Designing a minibinder for a YhbY family RNA-binding protein

How can a small helical protein grip a surface where greasy side chains lie among lysines and exposed loop backbone? It has to cover the nonpolar parts without stranding charges or hydrogen-bonding groups away from water. That is the problem posed by this target, a YhbY family RNA-binding protein from Candidatus Kinetoplastibacterium. All structures and outcomes here are computed predictions, and none comes from an experiment.

Target sequence: MYNTESKNQKHDKLKINSHKLKPIVTISYKGFTLPVHKEIDVALNAHELIKIKINIKEKTEKNEIVDKICNDLNCTLIKSIGRVIVIYRENI

Starting binder, 88 residues: HHKLTEEERKEFKKLVKEVEEINKKFKKIAKKYPEELKKKKELWDLFLDLFIEAKKERDLDAMEIVARILKRMLKRAEKKFGKAELNQ

Structure prediction before any mutation:
């Protein structure tokens, strides 16, 4: 009983934690506009670690937007998973 | 599943061990200062989830970035609350 539950608890614990970080900001086909820039800045100030969904199909354009986000907002790209990126900016 | 070189396997194991060690240290401090570190612990747990996901994917770059952030977070917590421990 304990051995089975302990094994399952370890797997469930890891799985549960991985579901908490949700996309907060979406970048549409209109791109990285000034309103979107402000929205991301506000989200980074509030949460430090956020997901951004980038609904842009062309990979070169997506990568340029990601570079511009990180440079303009002084944040760090952690991961890129399909159309979602994870970025971080520490609040001091 | 990604195949790791010999050098990458060594770095993978090193990063896993480092994160396990610093997680023990951070949880010790967070247990002593639960209210003061509540938000930092939430952020810590999110980064730990990202590290675990990167580990499963064998994404060494993401593992390294997250490990460096976790180390910096721990050092700041030790600096801010380590003085309080000495005075107690």
């Amino acid at each position: 009983m304990y051995n089975t539950e302990s094994k399952n608890q370890k797997h469930d614990k890891l799985k549960i934690n991985s579901h908490k970080l949700k996309p907060i900001v979406t970048i549409s086909y209109k791109g990285f506009t000034l309103p979107v820039h402000k929205e991301i800045d506000v989200a980074l100030n509030a949460h430090e670690l956020i997901k951004i969904k980038i609904n842009i199909k062309e990979k070169t354009e997506k990568n340029e937007i990601v570079d511009k986000i990180c440079n303009d907002l002084n944040c760090t790209l952690i991961k890129s998973i399909g159309r979602v990126i994870v970025i971080y900016r520490e609040n001091i | 599943h990604h195949k790791l070189t010999e050098e990458e396997r060594k770095e993978f194991k090193k990063l896993v061990k480092e994160v396990e060690e610093i997680n023990k240290k951070f949880k010790k401090i967070a247990k002593k200062y639960p209210e003061e570190l509540k938000k930092k612990k939430e952020l810590w747990d999110l980064f730990l989830d990202l590290f675990i996901e990167a580990k499963k994917e064998r994404d060494l770059d993401a593992m390294e970035i997250v490990a460096r952030i976790l180390k910096r977070m721990l050092k700041r917590a030790e600096k801010k609350f380590g003085k309080a421990e000495l005075n107690q």

The binder's helix 2 runs across the site. Binder F47 lies against target L49 and Y88, while binder E57 and R76 form salt bridges with target K79 and E90. Every replacement below is in the binder. Each mutant is built from the current lead, the best design so far, and compared with it.

Q: What follows from K40→R + E53→H in helix 2 + I69→W in helix 3?

A: The mutant ranks far worse and is dropped. No reliable pose emerges. Beforehand, binder K40 and E53 only graze target E48 and K79, while binder I69 rests on target Y88. Tryptophan may be too bulky there, or the lost acid may matter near a lysine.

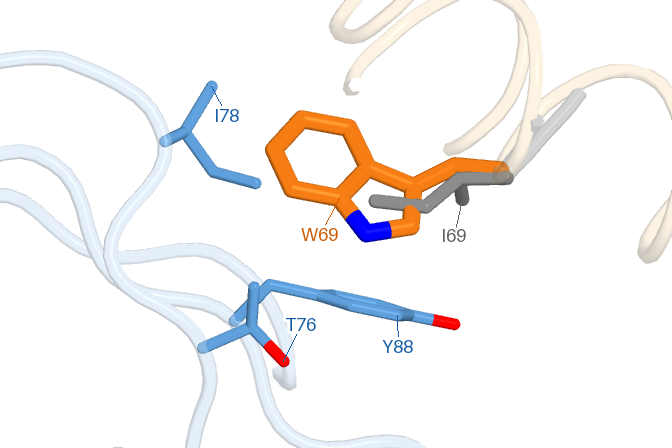
I69→W, overlaid on the earlier pose near target T76, I78 and Y88, with the old side chain gray, the new one orange and target residues blue. Throughout, dashed lines are the polar contacts of just the one model drawn; the text follows the consensus of the predictions, so the two can differ.

Q: How does L46→Q + A54→S, both in helix 2, fare?

A: It is predicted to bind more tightly and becomes the current lead. Binder L46 only brushes target K20, L21 and L49, and glutamine still brushes L21 and L49, so little packing seems to be sacrificed. Serine's hydroxyl turns a faint contact with target K79 into a hydrogen bond, and binder L50 gains packing against target I78 and K79. Either replacement could be responsible.

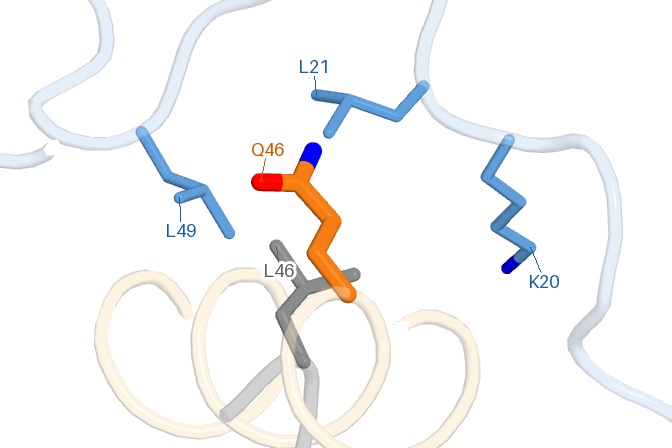
L46→Q beside target K20, L21 and L49.

Q: What about F47→V + K55→A in helix 2 + V66→A in helix 3?

A: Predicted affinity decreases, so the lead stays. Where phenylalanine covers target L49 and Y88, valine hardly reaches L49. Position 66 loses a light touch on target I78, and position 55 has no stable contact in either form. The uncovered nonpolar patch is the likeliest cost.

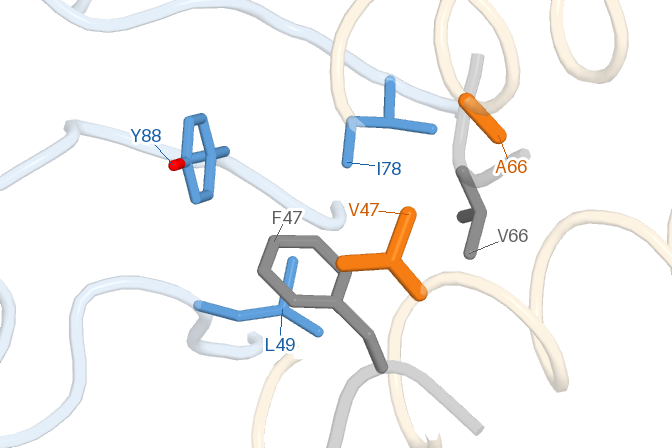
F47→V and V66→A with target L49, I78 and Y88.

Q: What does E20→Q in helix 1 + L43→F in helix 2 do?

A: The modelled interface deteriorates sharply, and the mutant is discarded without a trustworthy pose. In the lead, binder E20 lies against target L14, and binder L43 against target E48 and L49. A rigid ring may not fit the leucine's space, though the lost charge could also contribute.

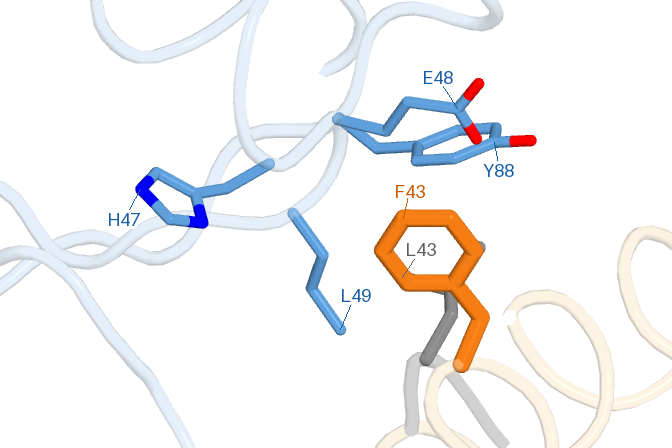
L43→F among target H47, E48, L49 and Y88.

Q: And F47→Y + E53→D, both in helix 2?

A: This is expected to be a much weaker binder, so the lead is unchanged. Its placement on the target is uncertain. Tyrosine would bring a hydroxyl to the patch at target L49 and Y88, where it might lack a partner. Aspartate shortens an acid that only just reaches target K79.

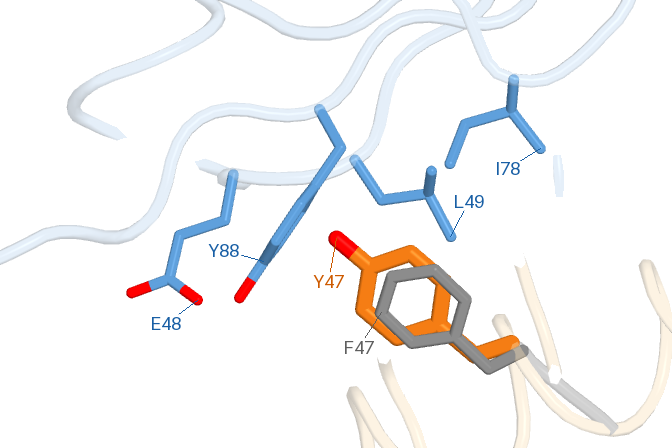
F47→Y, overlaid on the earlier pose near target E48, L49, I78 and Y88.

Q: What comes of K13→D in helix 1 + L50→V + I52→V in helix 2?

A: The mutant ranks better and takes over as the lead. Binder V50 only skims target L49, I78, K79 and V86, which leucine pressed against. Binder V52 keeps target L14 but lets go of K15, and position 13 stays off the target. Binder S54 loses its hydrogen bond, but binder E53 now forms salt bridges with target K51 and K79, and binder L48 meets target I16. Smaller side chains may let the helix settle where its acid reaches the lysines.

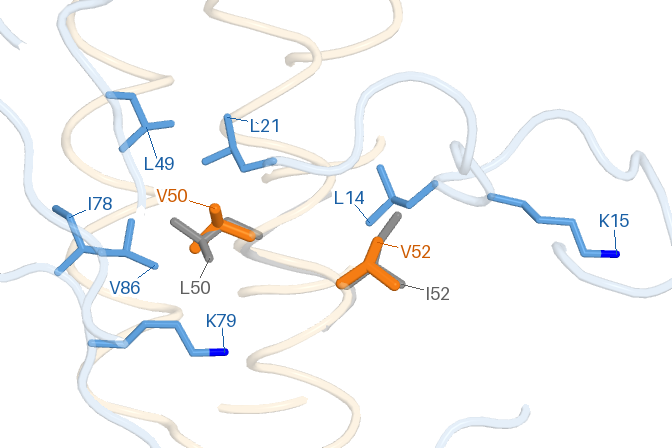
L50→V and I52→V with target L14, K15, L21, L49, I78, K79 and V86.

Q: How does F12→V + V19→I in helix 1 + V50→Y in helix 2 compare?

A: It is predicted to bind far more weakly and is set aside. Tyrosine lies against target I78 and K79, but the binder shifts: positions 19 and 20 leave target L14, and binder E53 parts from target K51. The ring may be too large for this spot. Position 12 has no steady hold on the target either way.

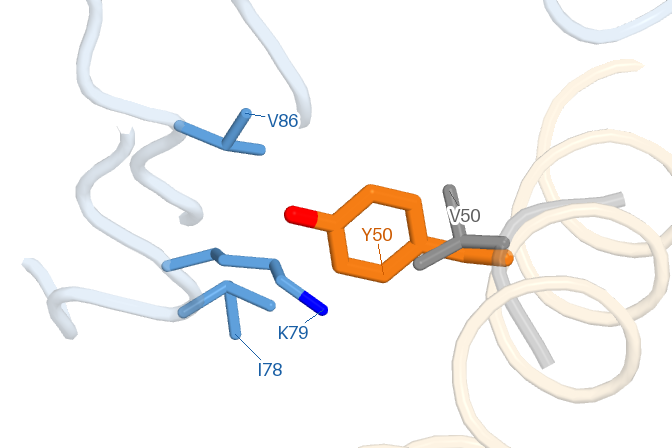
V50→Y near target I78, K79 and V86, with the old binder overlaid on the new pose.

Q: What happens with V19→M in helix 1 + F47→M in helix 2 + R58→V in a loop?

A: Predicted affinity is essentially unchanged, and the lead is retained. Binder M19 still covers target L14, while position 58 remains away from the target. Binder M47 keeps target L49 and Y88 and adds I78, suggesting that a long, flexible nonpolar chain can stand in for the ring. Elsewhere, a salt bridge to target E48 appears and one to target K51 goes.

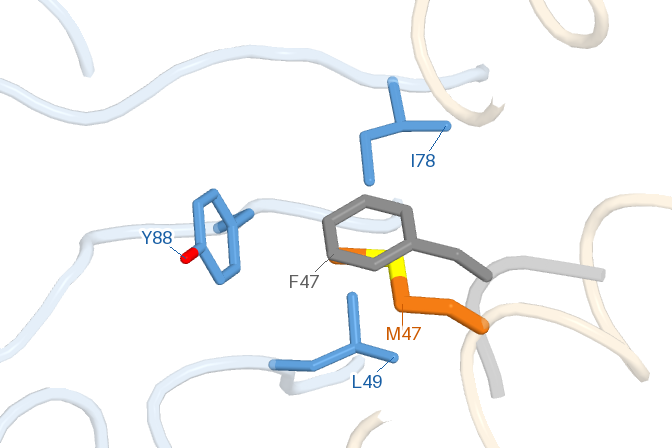
F47→M with target L49, I78 and Y88.

Q: What is the effect of D49→G in helix 2 + A67→M + R68→K in helix 3?

A: The modelled interface improves, making this the current lead. Binder D49 lies against target K20, whereas glycine lightly touches target S18 and H19. Binder L48 moves from target I16 to N17. Removing a side chain may give the target's loop room. Positions 67 and 68 make no lasting target contact, but could act through the binder's own fold.

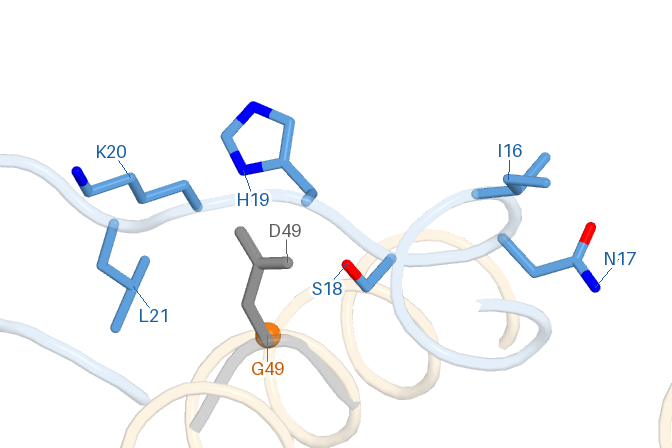
D49→G beside the target stretch from I16 to L21.

Q: Where does D45→E + G49→Q + E57→F, all in helix 2, lead?

A: The mutant ranks much worse and is not kept. Glutamine lies against target I16 and K20 and hydrogen-bonds to the backbone of H19 and L21. However, position 45 loses its backbone-to-backbone hydrogen bond with target H19. Binder F57 still touches target I81 but cannot form the salt bridge with K79. These losses may outweigh the added contacts.

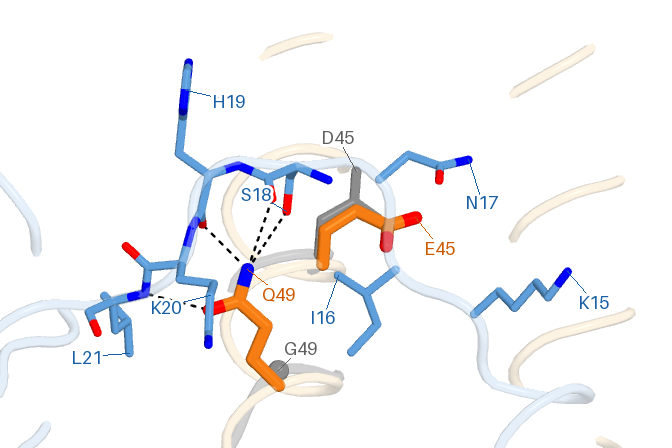
G49→Q and D45→E along target residues K15 to L21.

Q: What does F47→Y + E57→Q, both in helix 2, yield?

A: Predicted affinity decreases steeply, and the lead stands. There is no dependable pose. Tyrosine again brings a hydroxyl toward target L49 and Y88, while glutamine removes a charge paired with target K79. Both tyrosine mutants lose their pose, which casts suspicion on the hydroxyl, but both also alter an acid near that lysine.

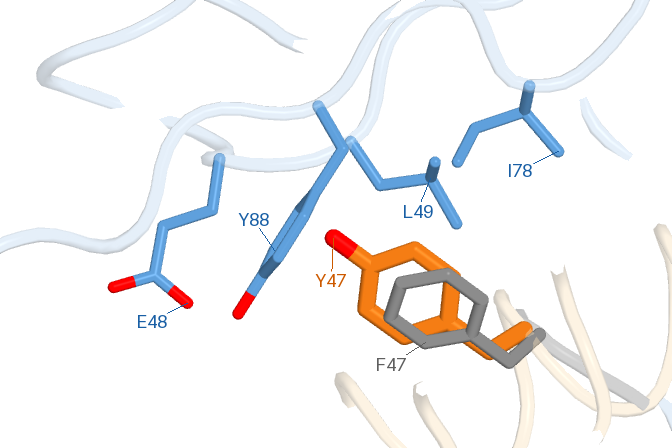
F47→Y, overlaid on the lead's pose beside target E48, L49, I78 and Y88.

Q: How about D45→S + K55→S in helix 2 + A62→W in helix 3?

A: A far weaker binder is expected, so it is dropped. Binder S45 keeps the backbone bond to target H19 and adds a side-chain bond to the same backbone. Binder S55 newly grazes target L14, and tryptophan spreads from target K79 onto L77, I78 and S80. The contacts do not explain the decline.

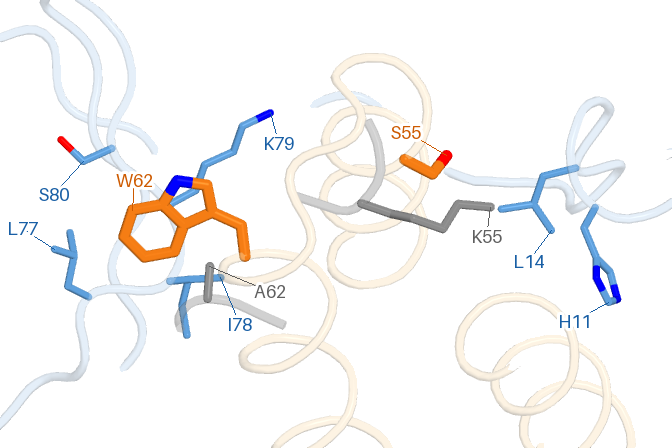
A62→W and K55→S with target H11, L14, L77, I78, K79 and S80.

Q: What results from D45→N in helix 2 + R72→S in helix 3?

A: It ranks far worse, leaving the lead in place. Position 45 loses its backbone bond to target H19, and position 72 its slight contact with target Y88 and E90. Mutants with glutamate, serine or asparagine at 45 all fare poorly. A short acid may suit this lysine-rich region, although other replacements accompany each.

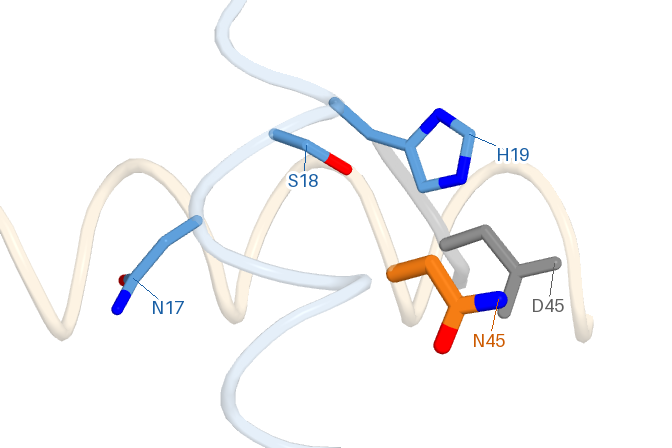
D45→N near target N17, S18 and H19.

Q: How does F47→I in helix 2 + A62→E in helix 3 turn out?

A: Much weaker binding is predicted, and neither replacement is carried forward. Isoleucine still meets target L49 and Y88. Binder E62 gains a salt bridge with target K79, but binder E53 loses its bridges to target K51 and K79. The new acid may compete with the old one, or the branched isoleucine may seat the helix differently.

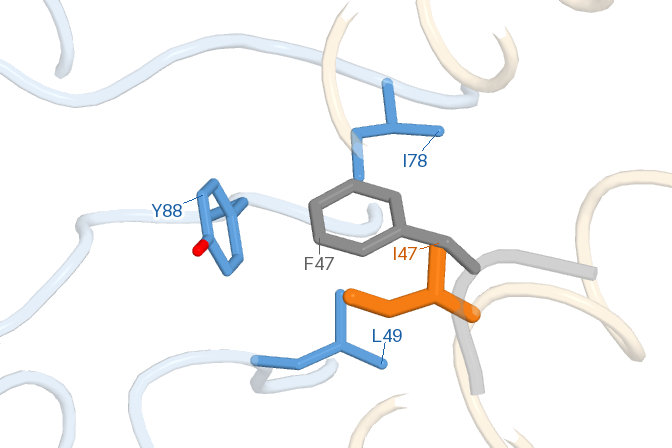
F47→I with target L49, I78 and Y88.

Q: What do we get from E20→A in helix 1 + F47→L in helix 2 + I69→V in helix 3?

A: The modelled interface deteriorates greatly, so the lead remains. Alanine no longer reaches target L14. Leucine holds target L49 but not Y88, although binder V69 still touches that tyrosine. Binder E53 also loses target K51. Thinner packing at several points probably adds up.

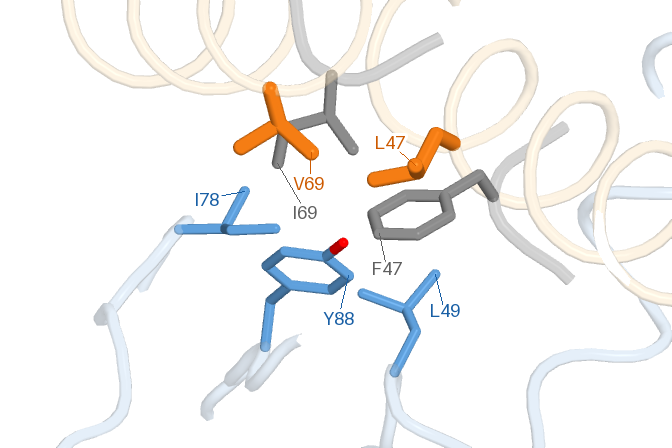
F47→L and I69→V with target L49, I78 and Y88.

Q: What about T5→N in a loop + F12→K in helix 1 + F47→V in helix 2?

A: The mutant is predicted to bind more weakly and is not adopted. Positions 5 and 12 have no stable target contact before or after. Valine again abandons target Y88 and scarcely meets L49, and binder L43 also slips off that leucine. The repeat suggests that valine is too short here.

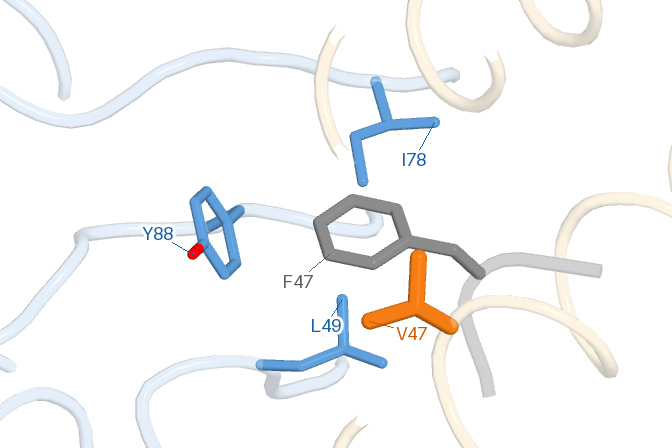
F47→V beside target L49, I78 and Y88.

The best design overall carries K13→D + L46→Q + D49→G + L50→V + I52→V + A54→S + A67→M + R68→K. It ranks far better than the start, and its interface is predicted with confidence.

Final sequence: HHKLTEEERKEFDKLVKEVEEINKKFKKIAKKYPEELKKKKELWDQFLGVFVESKKERDLDAMEIVMKILKRMLKRAEKKFGKAELNQ

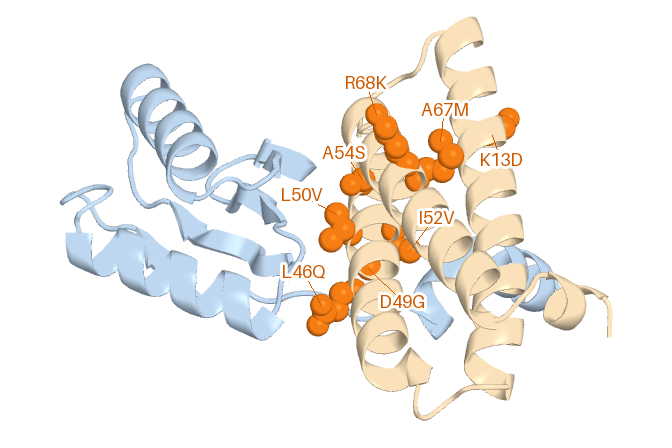
The final complex, with the target pale blue, the binder pale orange and side chains that differ from the start shown as orange spheres.

What does this target want? Because the replacements come in groups, preferences at single positions are inferences. The predictions favor nonpolar cover for target L49 and Y88, supplied by binder L43, F47 and I69, with methionine a plausible alternative at 47. They also favor keeping target L14 covered, here by binder V19, E20, N23, F51 and V52.

Around that packing, the favored design places acids at binder 53 and 57 for target K51 and K79, and arginine at 76 for target E90. It keeps aspartate at 45, whose backbone bonds to target H19, and has glutamine at 46 against target L21. Small residues appear to suit binder 49, 50 and 62.

The predictions argue against valine, leucine, isoleucine or tyrosine at binder 47, aromatic rings at 43, 50, 62 or 69, and changes to the acids at 45, 53 and 57. Extra contacts alone do not make a better modelled interface.